# Tuning a nanobody against bacterial ClpS

Target, the ATP-dependent Clp protease adaptor ClpS: MGKTKDTTSTPQGSTRTKEKVKDAPQTKQPSQWNVVLHDDDDHSYGYVMGMLVHLFGVSIPASYQMACEVDKSGRVICTTTYKEKAELKREQIHEFGADPAIPKCKGAMTATIEQVPGGNGGNKGGD

Starting nanobody (VHH): QVQLQESGGGLVQAGGSLRLSCAASGTILYLRPTGWYRQAPGKEREFVATIDFLGELTYADSVKGRFTISRDNAKNTVYLQMNSLKPEDTAVYYCAVRIPGLRGGPRVYDYWGQGTQVTVSS

Predicted structure:
Amino acid sequence: MGKTKDTTSTPQGSTRTKEKVKDAPQTKQPSQWNVVLHDDDDHSYGYVMGMLVHLFGVSIPASYQMACEVDKSGRVICTTTYKEKAELKREQIHEFGADPAIPKCKGAMTATIEQVPGGNGGNKGGD
Amino acid sequence: QVQLQESGGGLVQAGGSLRLSCAASGTILYLRPTGWYRQAPGKEREFVATIDFLGELTYADSVKGRFTISRDNAKNTVYLQMNSLKPEDTAVYYCAVRIPGLRGGPRVYDYWGQGTQVTVSS
Repeated sequence: MGKTKDTTSTPQGSTRTKEKVKDAPQTKQPSQWNVVLHDDDDHSYGYVMGMLVHLFGVSIPASYQMACEVDKSGRVICTTTYKEKAELKREQIHEFGADPAIPKCKGAMTATIEQVPGGNGGNKGGD
Repeated sequence: QVQLQESGGGLVQAGGSLRLSCAASGTILYLRPTGWYRQAPGKEREFVATIDFLGELTYADSVKGRFTISRDNAKNTVYLQMNSLKPEDTAVYYCAVRIPGLRGGPRVYDYWGQGTQVTVSS
């Protein structure tokens, strides 16, 4: 309940009880979206690590773990945020350019955004 | 485009020291396995030392205790400090960077510098 408590109540002076909610509608939070980087065979580990450090501010060890994950699993979640920032980060990935260390590489990697399942979003601090 | 430029070679008496440098453009060296190799006349190129992106160092047995690999991330440069040099250290020394690709498999690209001559006289 990342602060799913409702801080607004209607006191019917009266009659309440508890509980929860089921009760007053919870305050809605912005939906949360994952920015997902997809594997390909035209980019290097160092390209991925450098991009993740630059665009998402992760540490070098974390960037290596994320590169391993995209290599192993085909995808990695780079961040979770509100839709408009997720869209911006996706476009920043698409604009990051080719990997100059890979001769066949002709452009950037591919990213997508996807809405986090389960709906209302968390009570997380966003950027 | 990746370019590696070695410097610091030269002629030195046995027991002396040299420091080799490898500056890179077109790639960030500390995000990749980077190292030094050498080739003496008439011999195969051999491994000398590497440093990886986690900072782990590996040395050939013949140079342990005498050579030190290090890096300066701000200058995108890798160094080889060579102490207690022997005539058998005479070789062309090469900087190399390994570029492992995603998708596993044998997709590895290597880039080499032009080499710098080290000559140790007695």

The site on ClpS comprised a largely nonpolar helical surface (including Tyr45, Met49, Ile60 and Tyr64), an acidic loop (Asp39 to Ser44) and another loop around Ala101, Ile102 and Pro103. Numbering is sequential along each chain and follows no antibody scheme. All structures and outcomes were computed, and none was measured experimentally.

## 1. Y111H

Following Y111H, the complex was predicted to be less stable. Framework Tyr111 had hydrogen-bonded to the backbone of target Ala101, and the mutant could not be placed reliably. The shorter histidine may have fallen short of that bond. The starting design remained the running best.

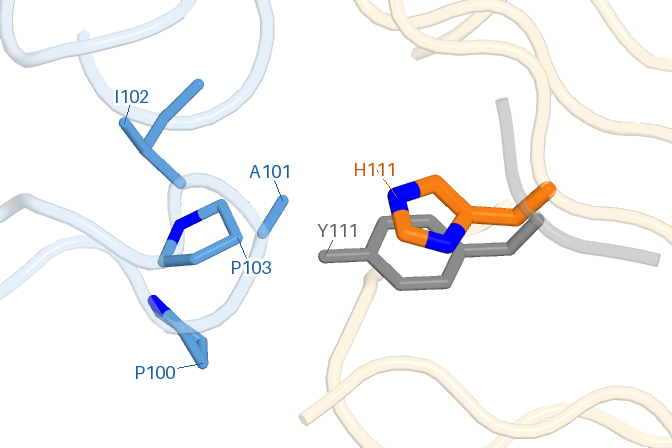
Y111H near target Pro100 to Pro103, with the old side chain gray, the new one orange and target residues blue. Each close-up shows one of several predicted models, with close polar atoms joined by dashes; the text goes by what most predictions agree on, which may be fewer bonds.

## 2. L31F

Predicted affinity improved with L31F, which became the running best. In CDR1, Leu31 had rested on target Met49, whereas Phe31 also covered Gly46, Gly50, Val53 and Ile60. Helical glycines leave a shallow surface that probably suited the flat ring. Among other shifts, binder Arg32 gained a salt bridge to target Asp99.

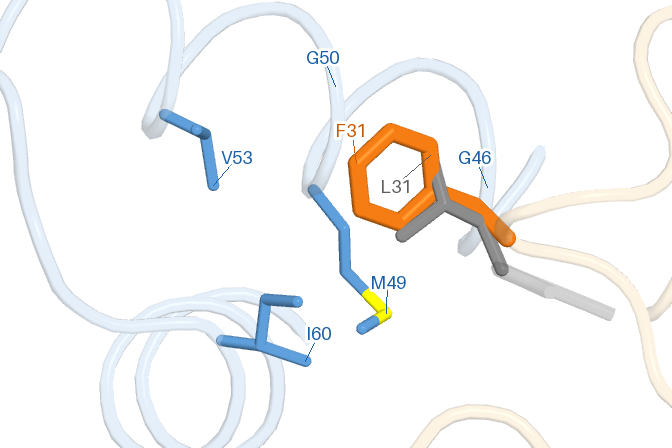
L31F beside target Gly46, Met49, Gly50, Val53 and Ile60.

## 3. R32K

My guess from the models is that R32K greatly weakened binding, and it was dropped. Arg32 in CDR1 had a hydrogen bond to target Ser44 as well as its salt bridge. The mutant gave no dependable binding geometry, so keeping the positive charge was apparently not enough.

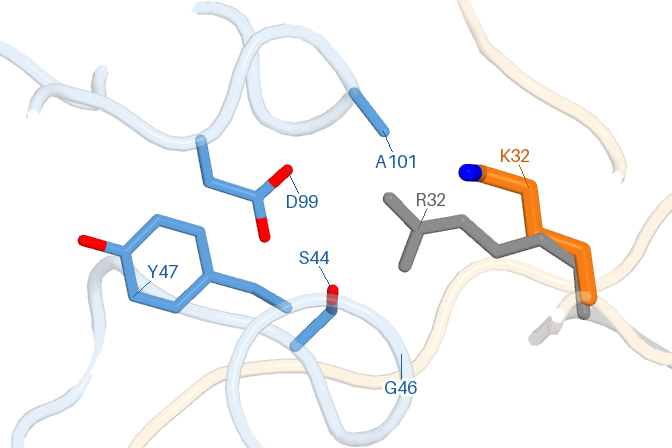
R32K overlaid on the earlier design's pose, near target Ser44, Gly46 and Asp99.

## 4. F53P

Here is the call for F53P: predicted binding was sharply down, and the running best stood. Phe53 in CDR2 had lain against target Tyr45, Met49 and Tyr64. Proline removes the aromatic ring and restricts the backbone, but without a trustworthy model of this complex, the cause stayed unclear.

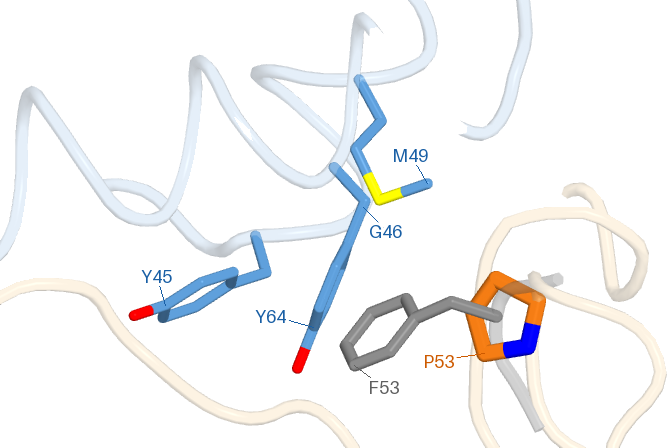
F53P beside target Tyr45, Gly46, Met49 and Tyr64.

## 5. L54W

The modelled interface after L54W was much less stable, so leucine stayed. Leu54 in CDR2 had contacted target Ile60 and Tyr64, and the mutant found no convincing placement. The indole may have been too bulky for this spot.

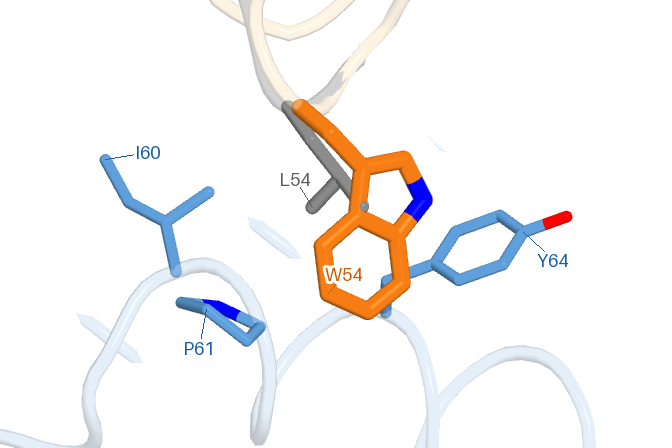
L54W beside target Ile60, Pro61 and Tyr64.

## 6. L54I

The predicted effect of L54I on binding, judged against the running best, was about neutral. Ile54 kept the contact with target Tyr64 but lost Ile60, suggesting some tolerance for a different shape at leucine's size. The substitution was not kept.

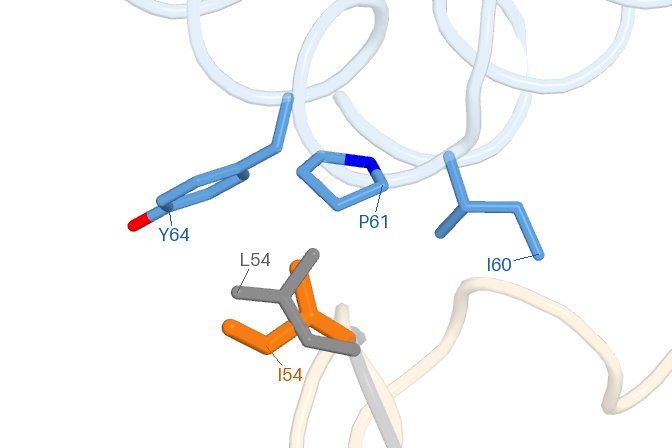
L54I beside target Ile60, Pro61 and Tyr64.

## 7. R32N

Following R32N, the complex was predicted to be far more stable, making this the running best. Asn32 gave up the bonds to target Ser44 and Asp99 and only grazed Gly46, so the contacts did not explain the gain. A short neutral side chain may have been easier to accommodate than either arginine or lysine.

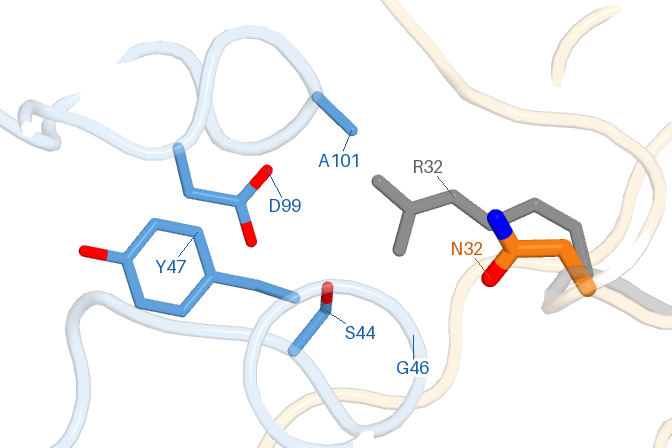
R32N near target Ser44, Gly46, Tyr47 and Asp99.

## 8. L102E

Predicted affinity fell steeply with L102E, which was discarded. Leu102 in CDR3 had nestled among target Asp39, His43, Tyr45, Val48 and Val70, with a backbone hydrogen bond to His43. Glu102 touched only target Asp41, and binder Pro100 lost its backbone bond to target Tyr45. A carboxylate was probably unwelcome in a nonpolar recess bordered by aspartates.

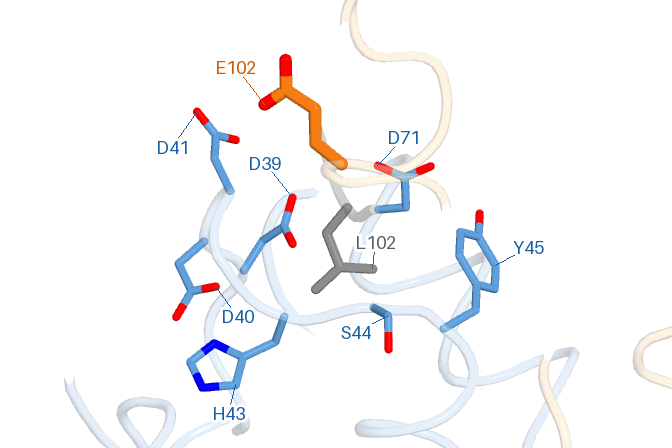
L102E near target Asp39 to Asp41, His43, Tyr45 and Asp71.

## 9. F53P + R98T + G104S

My reading of the prediction is that F53P + R98T + G104S strengthened binding, and all three were carried forward. Pro53 merely brushed target Met49 and Ile60, giving up phenylalanine's broader packing. CDR3 positions 98 and 104 had no consistent target contact before or after, and binder Leu102 lost target Val70.

These contacts did not account for the improvement. Since F53P alone had done badly on an earlier design, its effect seemed to depend on context, perhaps its two companions or Asn32. No single substitution could be credited.

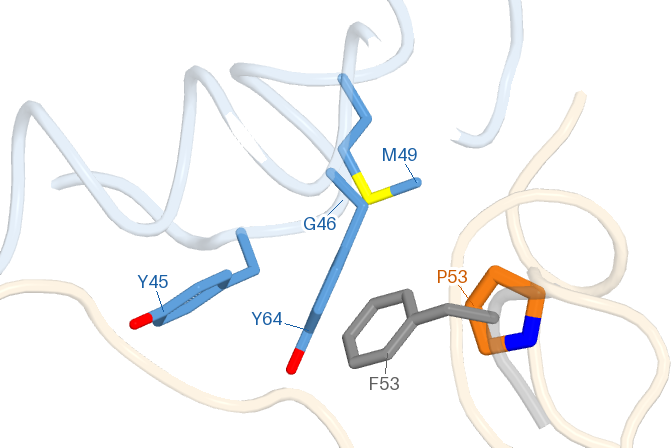
F53P from the combined mutant, near target Tyr45, Met49 and Tyr64.

## 10. G101P

For G101P, the computed call was that binding stayed roughly flat, and glycine remained. Either residue at this CDR3 position only skimmed target His43, Ser44 and Tyr45. The loop apparently tolerated a stiffer backbone without profiting from it.

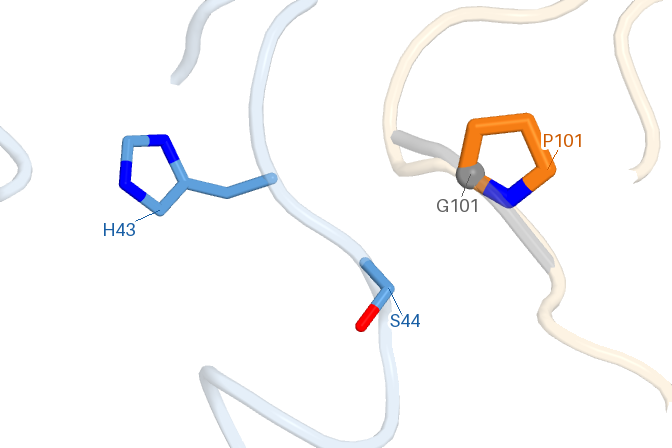
G101P beside target His43 and Ser44.

## 11. R103I + Y109K + Y111L

The modelled interface after R103I + Y109K + Y111L was far less stable, and the set was rejected. In CDR3, Ile103 touched target Asp40 and Asp41 but lacked Arg103's backbone hydrogen bond to target Asp71. Lys109 lost tyrosine's packing against target Ile102 and Pro103, while Leu111 lost both the packing and the hydrogen bond at target Ala101.

Removing a positive charge beside the acidic loop could have hurt, as could stripping two rings from the other loop's surface. Their shares could not be separated.

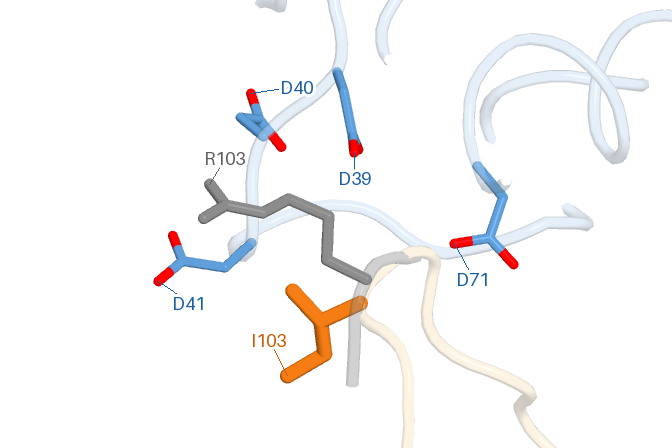
R103I near target Asp39, Asp40, Asp41 and Asp71.

## 12. L102I

Against the running best, the expected effect of L102I on binding was essentially neutral, so leucine was retained. Ile102 preserved the backbone bond to target His43 and most of the packing, adding target Asp39, Ala67 and Val70 while losing Met109. Either aliphatic isomer seemed to fill the recess adequately.

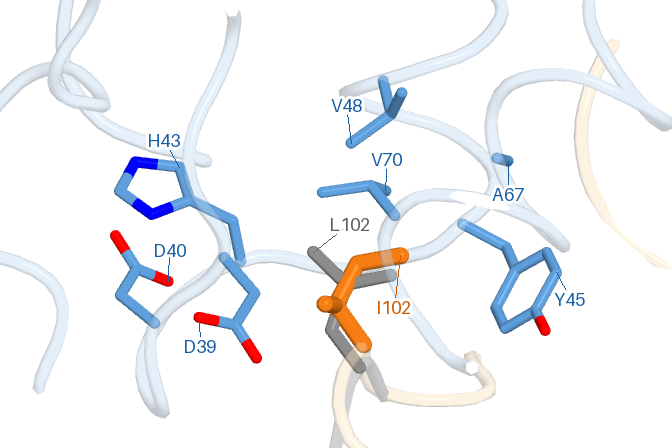
L102I among target His43, Tyr45, Val48, Ala67 and Val70.

## 13. I99M

Following I99M, the computed complex was much less stable, and isoleucine stayed. Both residues at this CDR3 position contacted target Ala101. Elsewhere, binder Tyr109 lost target Pro103 and binder Leu102 regained target Val70. These shifts hardly explained so large a drop, though the branched isoleucine may have braced CDR3 better than flexible methionine.

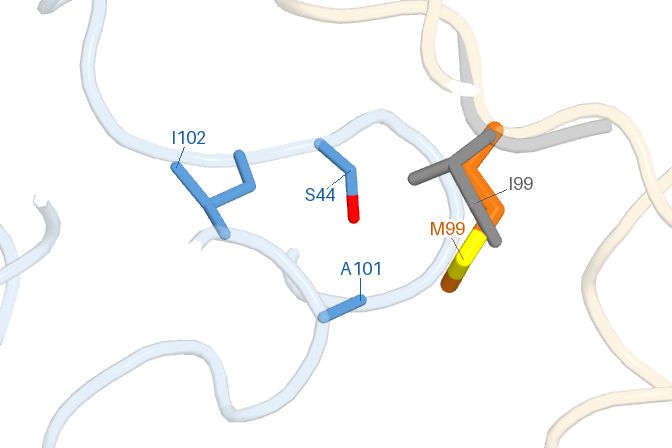
I99M near target Ser44, Ala101 and Ile102.

## 14. Y30G

Predicted affinity was about unchanged with Y30G, which was not adopted. Tyr30 in CDR1 had leaned on target Ile60, while glycine made no lasting contact. The ring apparently offered little net benefit.

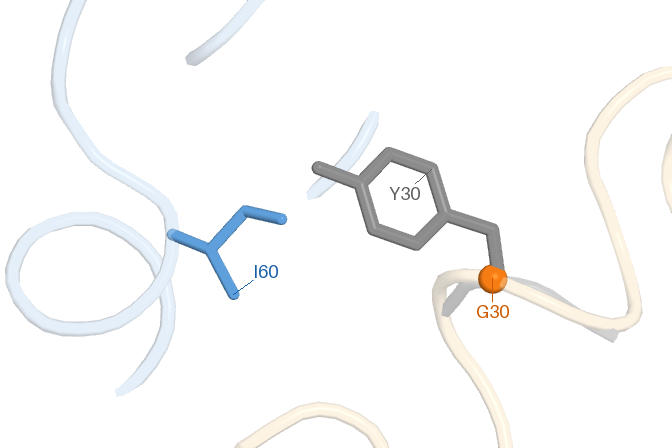
Y30G beside target Ile60.

## 15. Y30V

Going by the models, Y30V strengthened binding, and it became the running best. Val30 touched target Ile60 only lightly, less than tyrosine had, so direct packing was an unlikely cause. A compact branched residue may have supported CDR1 better than bulky tyrosine or flexible glycine.

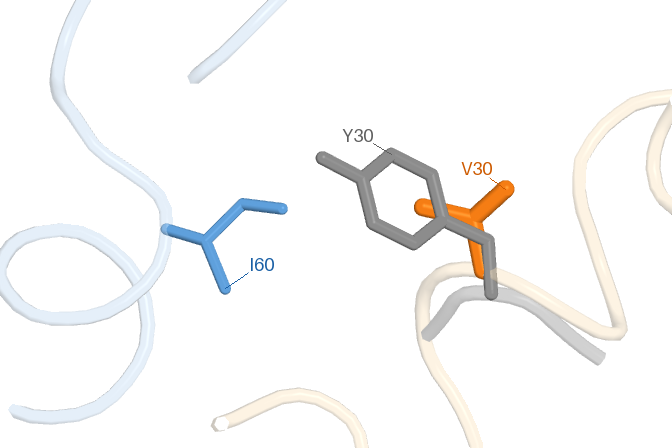
Y30V beside target Ile60.

## What ClpS wants from a binder

The overall best carried Y30V + L31F + R32N + F53P + R98T + G104S. It had a confidently modelled interface and was predicted to bind far better than the start.

Final nanobody: QVQLQESGGGLVQAGGSLRLSCAASGTILVFNPTGWYRQAPGKEREFVATIDPLGELTYADSVKGRFTISRDNAKNTVYLQMNSLKPEDTAVYYCAVTIPGLRSGPRVYDYWGQGTQVTVSS

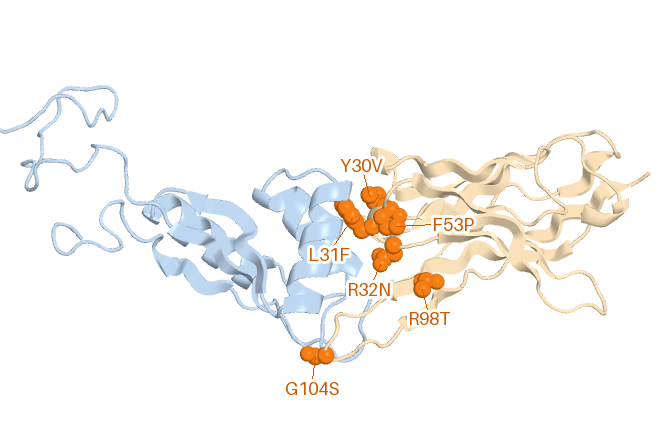
The final complex, with ClpS pale blue, the nanobody pale orange and side chains that differ from the start as orange spheres.

Against the target's helices, the predictions favored nonpolar binder residues: phenylalanine at 31, and leucine or isoleucine at 54 and 102. Binder Pro100 and Leu102 also made backbone hydrogen bonds to target Tyr45 and His43, respectively.

At the acidic loop, the final model paired binder Arg103 with target Asp39 in a salt bridge, and binder Ser104 with target Asp41 in a hydrogen bond, though neither position was varied alone. Around target Ala101 to Pro103, the predictions favored keeping binder Ile99 and Tyr111, and probably Tyr109.

They also favored compact binder residues where contact was slight, namely valine at 30 and asparagine at 32. They argued against lysine at 32, tryptophan at 54, methionine at 99, glutamate at 102 and histidine at 111, and supported proline at 53 only alongside other substitutions.